Scientist: The target is a DUF2007 domain-containing protein from Bacteroidota: MAADELIHIYSGSFLNAQFVANVLDENNIKCMVKDDYQNSIIAGWVSPGSENSVRVFVAKKDVEAAKEVIKNARD

The starting antibody Fv, numbered sequentially along each chain, is: VH: QVQLQESGPGLVKPSETLSLTCTVSGFSISNSFLSWIRQPPGKGLEWIGYIDGGGYPEFHSPLKSRVTISVDTSKNQFSLKLSSVTAADTAVYYCAKDDESLRFEFFLTIWLAYWGQGTLVTVSS VL: DIQMTQSPSSLSASVGDRVTITCRASENILDDLAWYQQKQGKAPKLLLYAADKRLDGVPSRFSGSGSGTDYTLTISSLQPEDFATYFCQHAFYPPYTFGQGTKLEIK

Predicted complex (target, then binder):
Amino acid sequence: MAADELIHIYSGSFLNAQFVANVLDENNIKCMVKDDYQNSIIAGWVSPGSENSVRVFVAKKDVEAAKEVIKNARD
Amino acid sequence: QVQLQESGPGLVKPSETLSLTCTVSGFSISNSFLSWIRQPPGKGLEWIGYIDGGGYPEFHSPLKSRVTISVDTSKNQFSLKLSSVTAADTAVYYCAKDDESLRFEFFLTIWLAYWGQGTLVTVSS
Amino acid sequence: DIQMTQSPSSLSASVGDRVTITCRASENILDDLAWYQQKQGKAPKLLLYAADKRLDGVPSRFSGSGSGTDYTLTISSLQPEDFATYFCQHAFYPPYTFGQGTKLEIK
């Protein structure tokens, strides 16, 4: 199978990103979650929280399904 | 109020690197999705790429190998570099910002509500 | 990558006419579509987002419709200030490509 390109579909808070990841998991859609908070604490300080500090990625083939299930869960 | 202004040389020689800066105000770069768009004279719009506040870029596939987009938060600037230019790269270059208030809470969608005035770059010997 | 095809590429019309411009995506974009107006010598101006939502200040004669791959911009009664070039753009996944544009000219 050709390598799946990861597509950035969501940026937000830790809690909202966790909700998005849970919705995807419930619908059997694999995702990758990247949280930039860990990089901030390595230097012995905590950066101010960002509304967009957590990013969620899915495989390109899953973008349509992922967006559809997240939109439906919002409704 | 959100403002964006492109700057850079208006004339670039073939095979050299086109370098543009977008100076911004009225918003935080770290929370923004910032795009470069170009328009050859008399032609349509071409999305070049974007960068998010965390420095994560995405590019138009045909240009990907020649394009660098970067941010400098200390100067409120983000930049475009396009290497190995030809006459086909002659265009008006725009920087633009999404309006995050228009996004659905759980989706990354980029609605380019704020644009600079554009700057013409001519590639000529 | 998703290709956006606009139709027609140019159109002549009179003040008061109803005009429609179509935009077709090469795959389902789930209403992640914007429409822009560009007057000569100016930057594009966002009119509609999410297929059918008007930005504040955009006149109600501009409306959007469609779903899936097929989308339409309608101007219900053309005004003198509406003569411009119109572009669609998808926001589904990068690259966020534009349609080739539709030039709307006075007849």

Colleague: Every structure and outcome here comes from prediction, not measurement.

Scientist: Does light R54L hurt or help binding?

Colleague: Neither, the predictions say, so the starting design remains the current lead. Neither arginine nor leucine keeps a target contact from this CDR-L2 position. Elsewhere, heavy Gly54 gains a backbone hydrogen bond to target Arg55 and heavy Tyr56 meets target His8, without evident benefit.

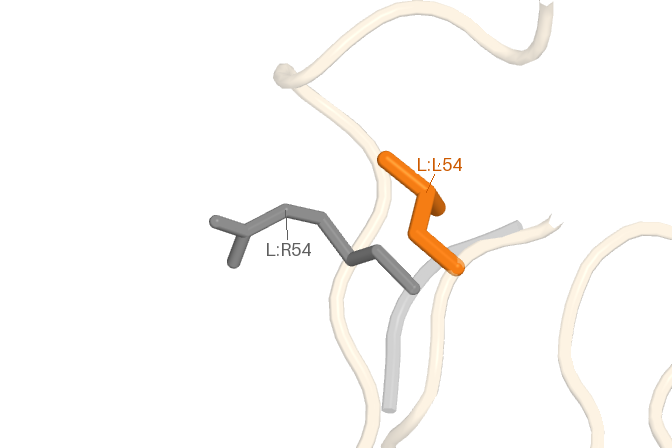
Light R54L is shown with the old side chain gray and the new one orange, and no target residue (otherwise blue) near enough to draw. Only one of the repeated predictions is pictured each time, with dashes for its possible hydrogen bonds; the description keeps to bonds found in a majority of the models.

Scientist: What would you expect light F92W to do to binding strength?

Colleague: Probably weaken it, so it is dropped. In CDR-L3, Phe92 lies against target Val63, Glu64 and Lys67, with a backbone hydrogen bond to Lys67. Tryptophan keeps all of this, and CDR-H2 even gains contacts, so the contacts don't explain the predicted loss.

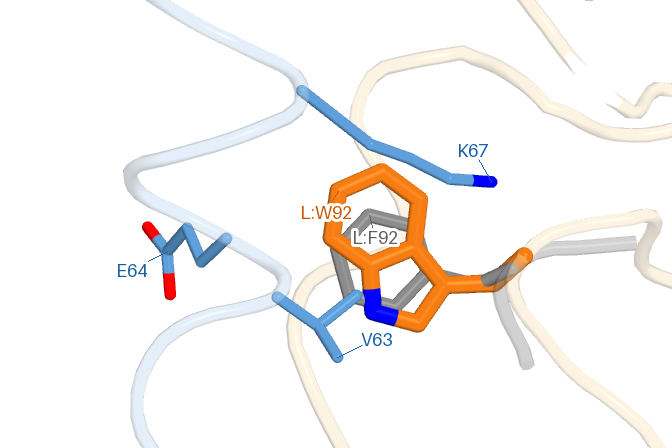
Light F92W is shown with target Val63, Glu64 and Lys67.

Scientist: How does heavy L108K affect recognition of the target?

Colleague: Predicted recognition suffers. Leu108 in CDR-H3 rests on the target strand at His8 and Ile9. Lysine keeps the backbone-to-backbone hydrogen bond with Ile9 but loses the packing there, and heavy Phe33 and Tyr50 let go of target His8. A charged side chain seems a poor partner for isoleucine, and leucine stays.

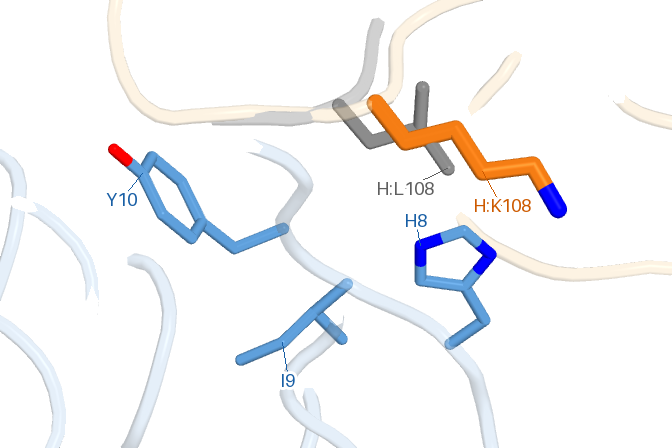
Heavy L108K is shown with target His8, Ile9 and Tyr10.

Scientist: Gain, loss or no change from heavy F107H?

Colleague: Essentially no change is predicted, so the current lead stands. Phe107 in CDR-H3 lies along a target helix at Lys67, Ile70 and Lys71. Histidine loses Ile70 but still meets both lysines, which apparently suffices to match phenylalanine.

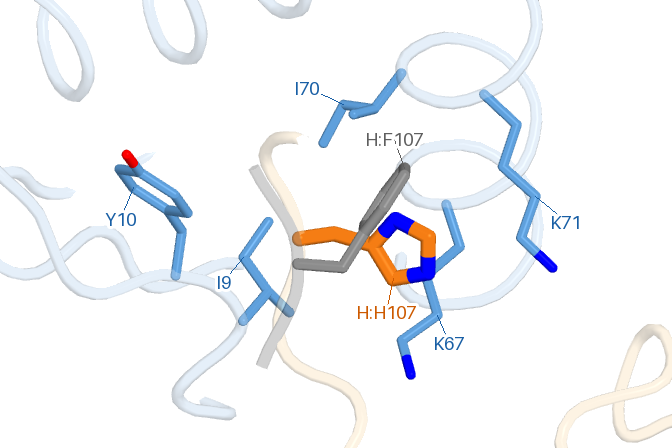
Heavy F107H is shown with target residues including Lys67, Ile70 and Lys71.

Scientist: Do heavy F104D and light D32E together hurt or help?

Colleague: They help in the model, and this mutant becomes the current lead. Heavy position 104, in CDR-H3, has no lasting target contact before or after. In CDR-L1, Asp32 forms salt bridges with target Lys67 and Lys71, whereas the longer glutamate bridges only Lys67 and also lies against it. Heavy Glu105 loses its salt bridge to target Arg74, and light Ala91 its backbone hydrogen bond to target Lys67. The contacts offer no clear explanation, and neither change can be credited alone.

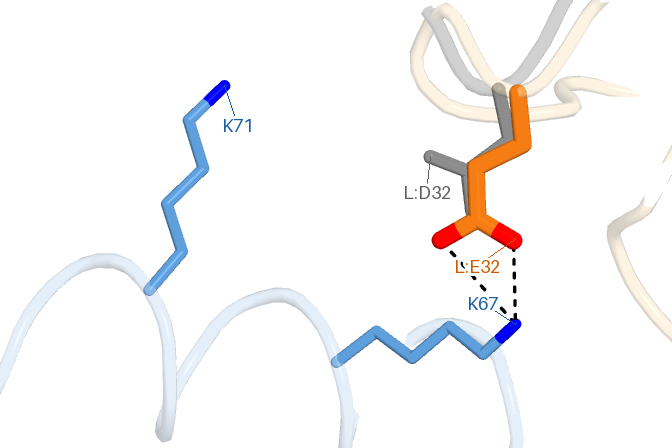
Light D32E is shown with target Lys67 and Lys71.

Scientist: What should light F92L do to binding strength?

Colleague: It is expected to weaken it, so Phe92 stays. Leucine keeps the backbone hydrogen bond but gives up the packing against target Val63, Glu64 and Lys67. Other backbone bonds to Lys67 appear, while light Glu27 comes near the like-charged target Glu64. Since tryptophan also fares worse, phenylalanine's size and shape may suit this helix surface.

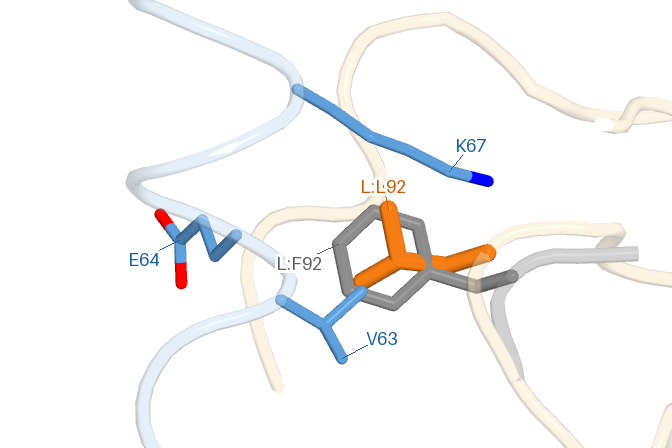
Light F92L is shown with target Val63, Glu64 and Lys67.

Scientist: What happens to recognition with heavy E105F plus light Y93K?

Colleague: It suffers in the prediction, and neither is kept. Glu105 in CDR-H3 only grazes target Tyr10, Asn16 and Arg74, while phenylalanine settles against Asn16. Tyr93 in CDR-L3 touches target Ile7, Lys60 and Val63, but lysine retains only Val63. Replacing a ring with a positive charge near Lys60 could be the cost, though this mutant doesn't isolate it.

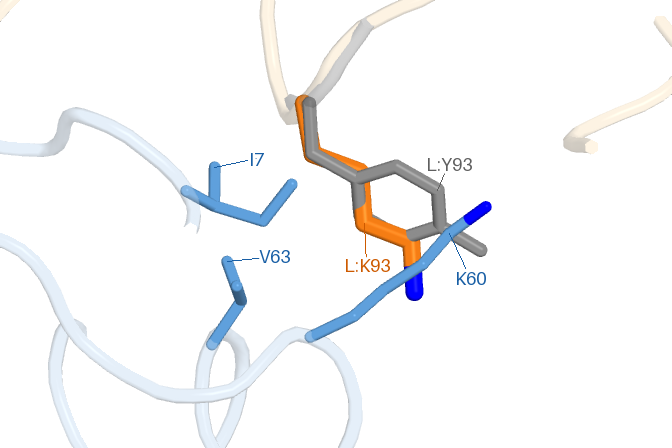
Light Y93K is shown with target Ile7, Lys60 and Val63.

Scientist: Gain, loss or no change from heavy E105D with heavy I110G?

Colleague: A predicted loss, so both CDR-H3 changes are dropped. Asp105, like glutamate, only brushes the target, and position 110 holds no steady contact either way. Contacts even appear elsewhere, so they don't account for the result. Glycine might loosen the loop, but that is conjecture.

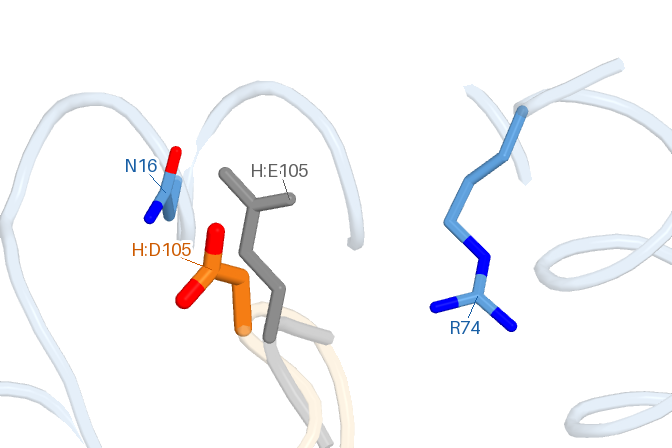
Heavy E105D is shown with target Asn16 and Arg74.

Scientist: Does heavy D52A with light P94R hurt or help?

Colleague: It hurts modelled binding, and the current lead stands. Alanine removes the salt bridge from Asp52 in CDR-H2 to target Arg55. In CDR-L3, Pro94 merely skims target Ile7, while arginine forms a salt bridge with target Glu5. Either the lost bridge or the loss of proline's rigidity could outweigh that gain.

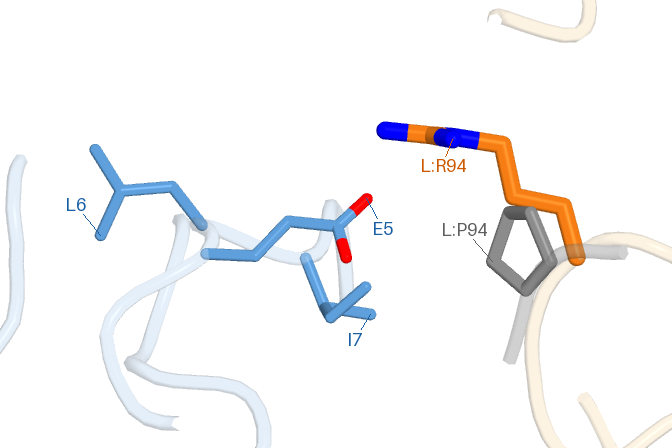
Light P94R is shown with target Glu5, Leu6 and Ile7.

Scientist: What do you expect light A91I to do to binding, if anything?

Colleague: Strengthen it, by the prediction, so it joins the current lead. Both alanine and isoleucine at this CDR-L3 position make only glancing contact with target Lys67, and heavy Asp52 loses its bridge to target Arg55. The contacts don't explain the gain, though the larger side chain might brace the binder's own loops.

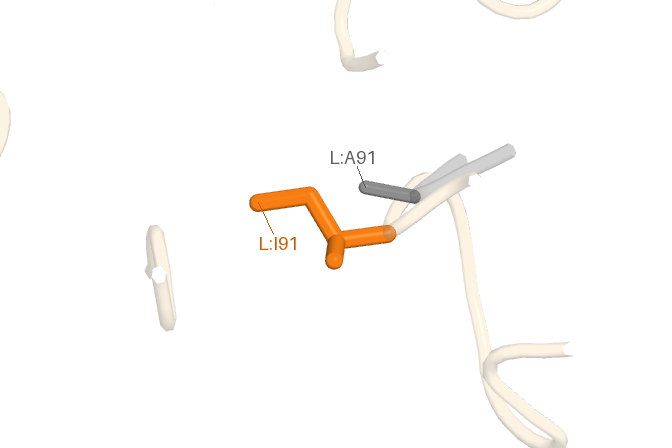
Light A91I is shown with no target residue near enough to draw.

Scientist: How does recognition respond to heavy L108E?

Colleague: Predicted recognition suffers badly, so leucine stays. Like lysine, glutamate keeps the contact with target His8 and the backbone bond to Ile9 but loses the packing against Ile9. A new contact between heavy Phe106 and target Tyr10 doesn't rescue it. With both charges disfavored, this site probably needs a nonpolar side chain.

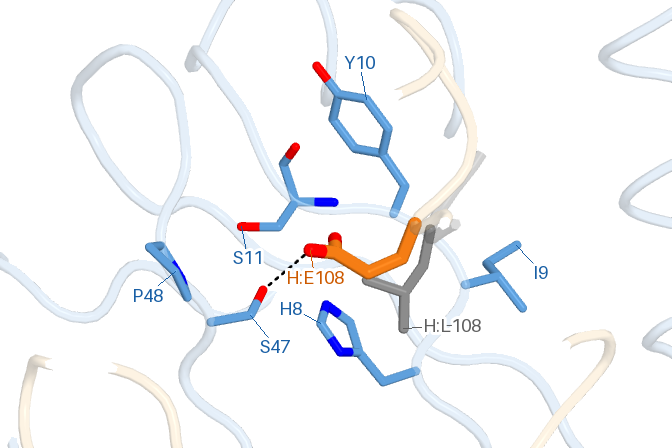
Heavy L108E is shown with target residues including His8, Ile9 and Tyr10.

Scientist: Gain, loss or no change from heavy F107L?

Colleague: A computed gain, and this mutant is now the current lead. Leucine keeps phenylalanine's contacts with target Lys67, Ile70 and Lys71. Meanwhile light Leu30 comes to rest against Lys71, and light Glu32 forms a salt bridge with it. A smaller hydrophobic side chain may let that lysine engage the light chain while still covering Ile70, which histidine does not.

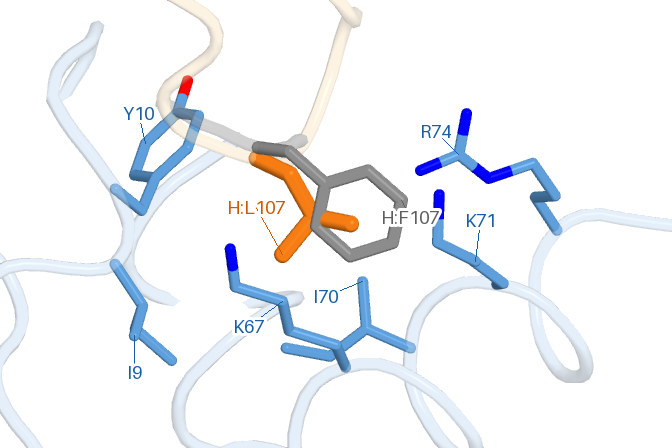
Heavy F107L is shown with target residues including Lys67, Ile70 and Lys71.

Scientist: Does heavy L107A hurt or help?

Colleague: It is predicted to hurt, so Leu107 remains. Alanine loses the helix contacts and only grazes target Ile9 and Tyr10. The light chain's new contacts with target Lys71 vanish, as does a hydrogen bond from heavy framework His60 to target Glu5. A methyl group seems too short to reach the helix.

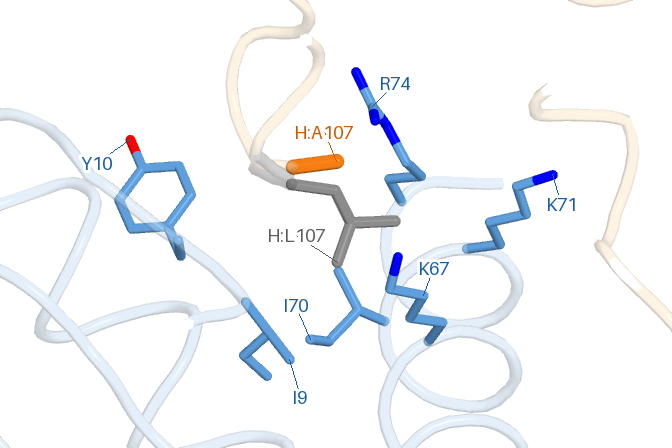
Heavy L107A is shown with target Ile9, Tyr10, Lys67, Ile70, Lys71 and Arg74.

Scientist: What would heavy Y56W do to binding strength?

Colleague: Probably nothing, according to the model, so tyrosine stays. Either ring at this CDR-H2 position leans on target Arg55, as aromatic faces often do with arginine. Heavy His60 loses its bond to target Glu5 at no apparent cost.

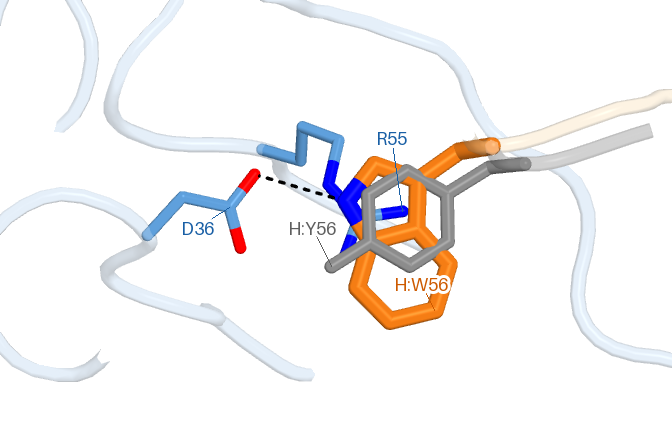
Heavy Y56W is shown with target Asp36 and Arg55.

Scientist: How does light Y93F affect recognition?

Colleague: Predicted recognition looks essentially the same, and the change isn't kept. In the current lead, light Tyr93 rests against target Lys60. Phenylalanine does too and adds Val63, while heavy His60 again loses its bond. The hydroxyl appears dispensable.

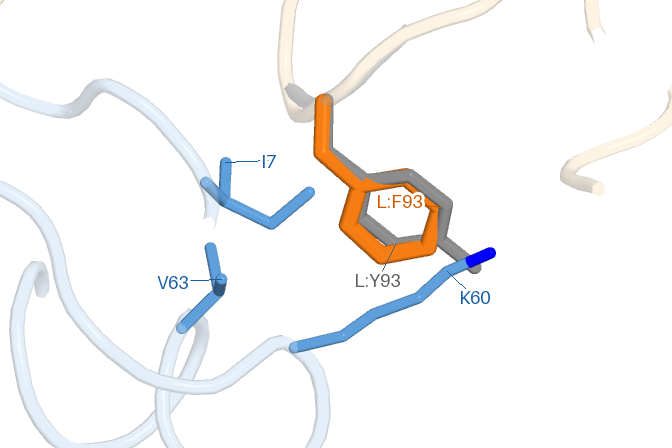
Light Y93F is shown with target Ile7, Lys60 and Val63.

Scientist: Gain, loss or no change from heavy R103L with heavy L107Q?

Colleague: A predicted loss, so neither is carried forward. In CDR-H3, Arg103 just brushes target Asn52, and leucine there holds no contact. Gln107 still meets target Lys67 and Ile70 and hydrogen-bonds to the Lys67 backbone, but leaves Lys71. That lysine also loses its packing with light Leu30 and its bridge to light Glu32, although heavy Asp52 regains target Arg55. The looser hold on Lys71 is a plausible cause, but the two changes aren't separated.

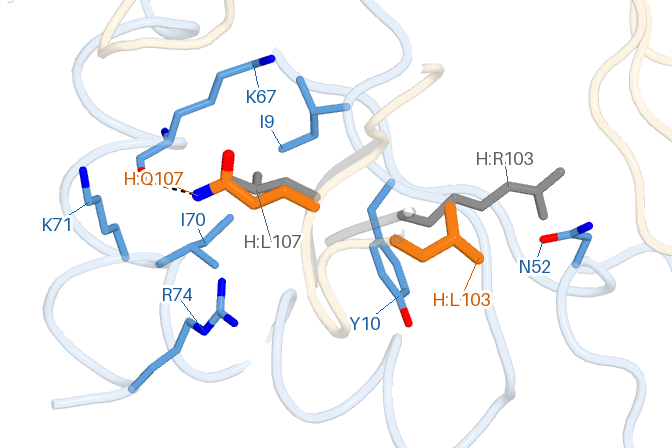
Heavy L107Q and R103L are shown with target residues including Asn52, Lys67, Ile70 and Lys71.

Scientist: Which design is best overall?

Colleague: The one carrying heavy F104D and F107L with light D32E and A91I. It is predicted to be far better than the start, with a confidently modelled interface in which heavy Asp104 now forms a salt bridge with target Arg74.

Its sequence is: VH: QVQLQESGPGLVKPSETLSLTCTVSGFSISNSFLSWIRQPPGKGLEWIGYIDGGGYPEFHSPLKSRVTISVDTSKNQFSLKLSSVTAADTAVYYCAKDDESLRDEFLLTIWLAYWGQGTLVTVSS VL: DIQMTQSPSSLSASVGDRVTITCRASENILDELAWYQQKQGKAPKLLLYAADKRLDGVPSRFSGSGSGTDYTLTISSLQPEDFATYFCQHIFYPPYTFGQGTKLEIK

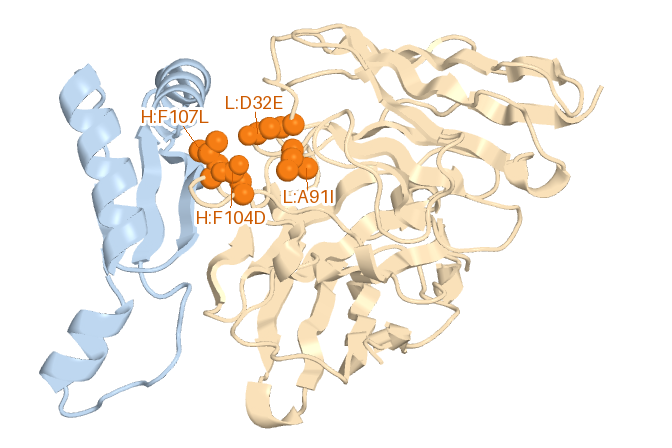
The final complex is shown with the target pale blue, the binder pale orange and the side chains that differ from the start as orange spheres.

Scientist: What does this target want from a binder?

Colleague: The predictions favor hydrophobic packing along the target helix from Val63 to Arg74, with acidic partners for its basic residues. That means leucine at heavy 107 and phenylalanine at light 92, supported by light Leu30. Light Glu32 and heavy Asp104 supply the salt bridges, though their benefit is seen only as a pair. Isoleucine is favored over alanine at light 91 despite scant target contact.

On the target strand, they favor nonpolar leucine at heavy 108, against His8 and Ile9. Heavy Phe106 covers target Asn16, Phe19 and Val20 but is never varied, while heavy 56 and light 93 each tolerate another aromatic ring.

Above all, they disfavor charge at heavy 108, especially glutamate. They also argue against shrinking heavy 107 to alanine, or replacing light Phe92 with tryptophan or leucine.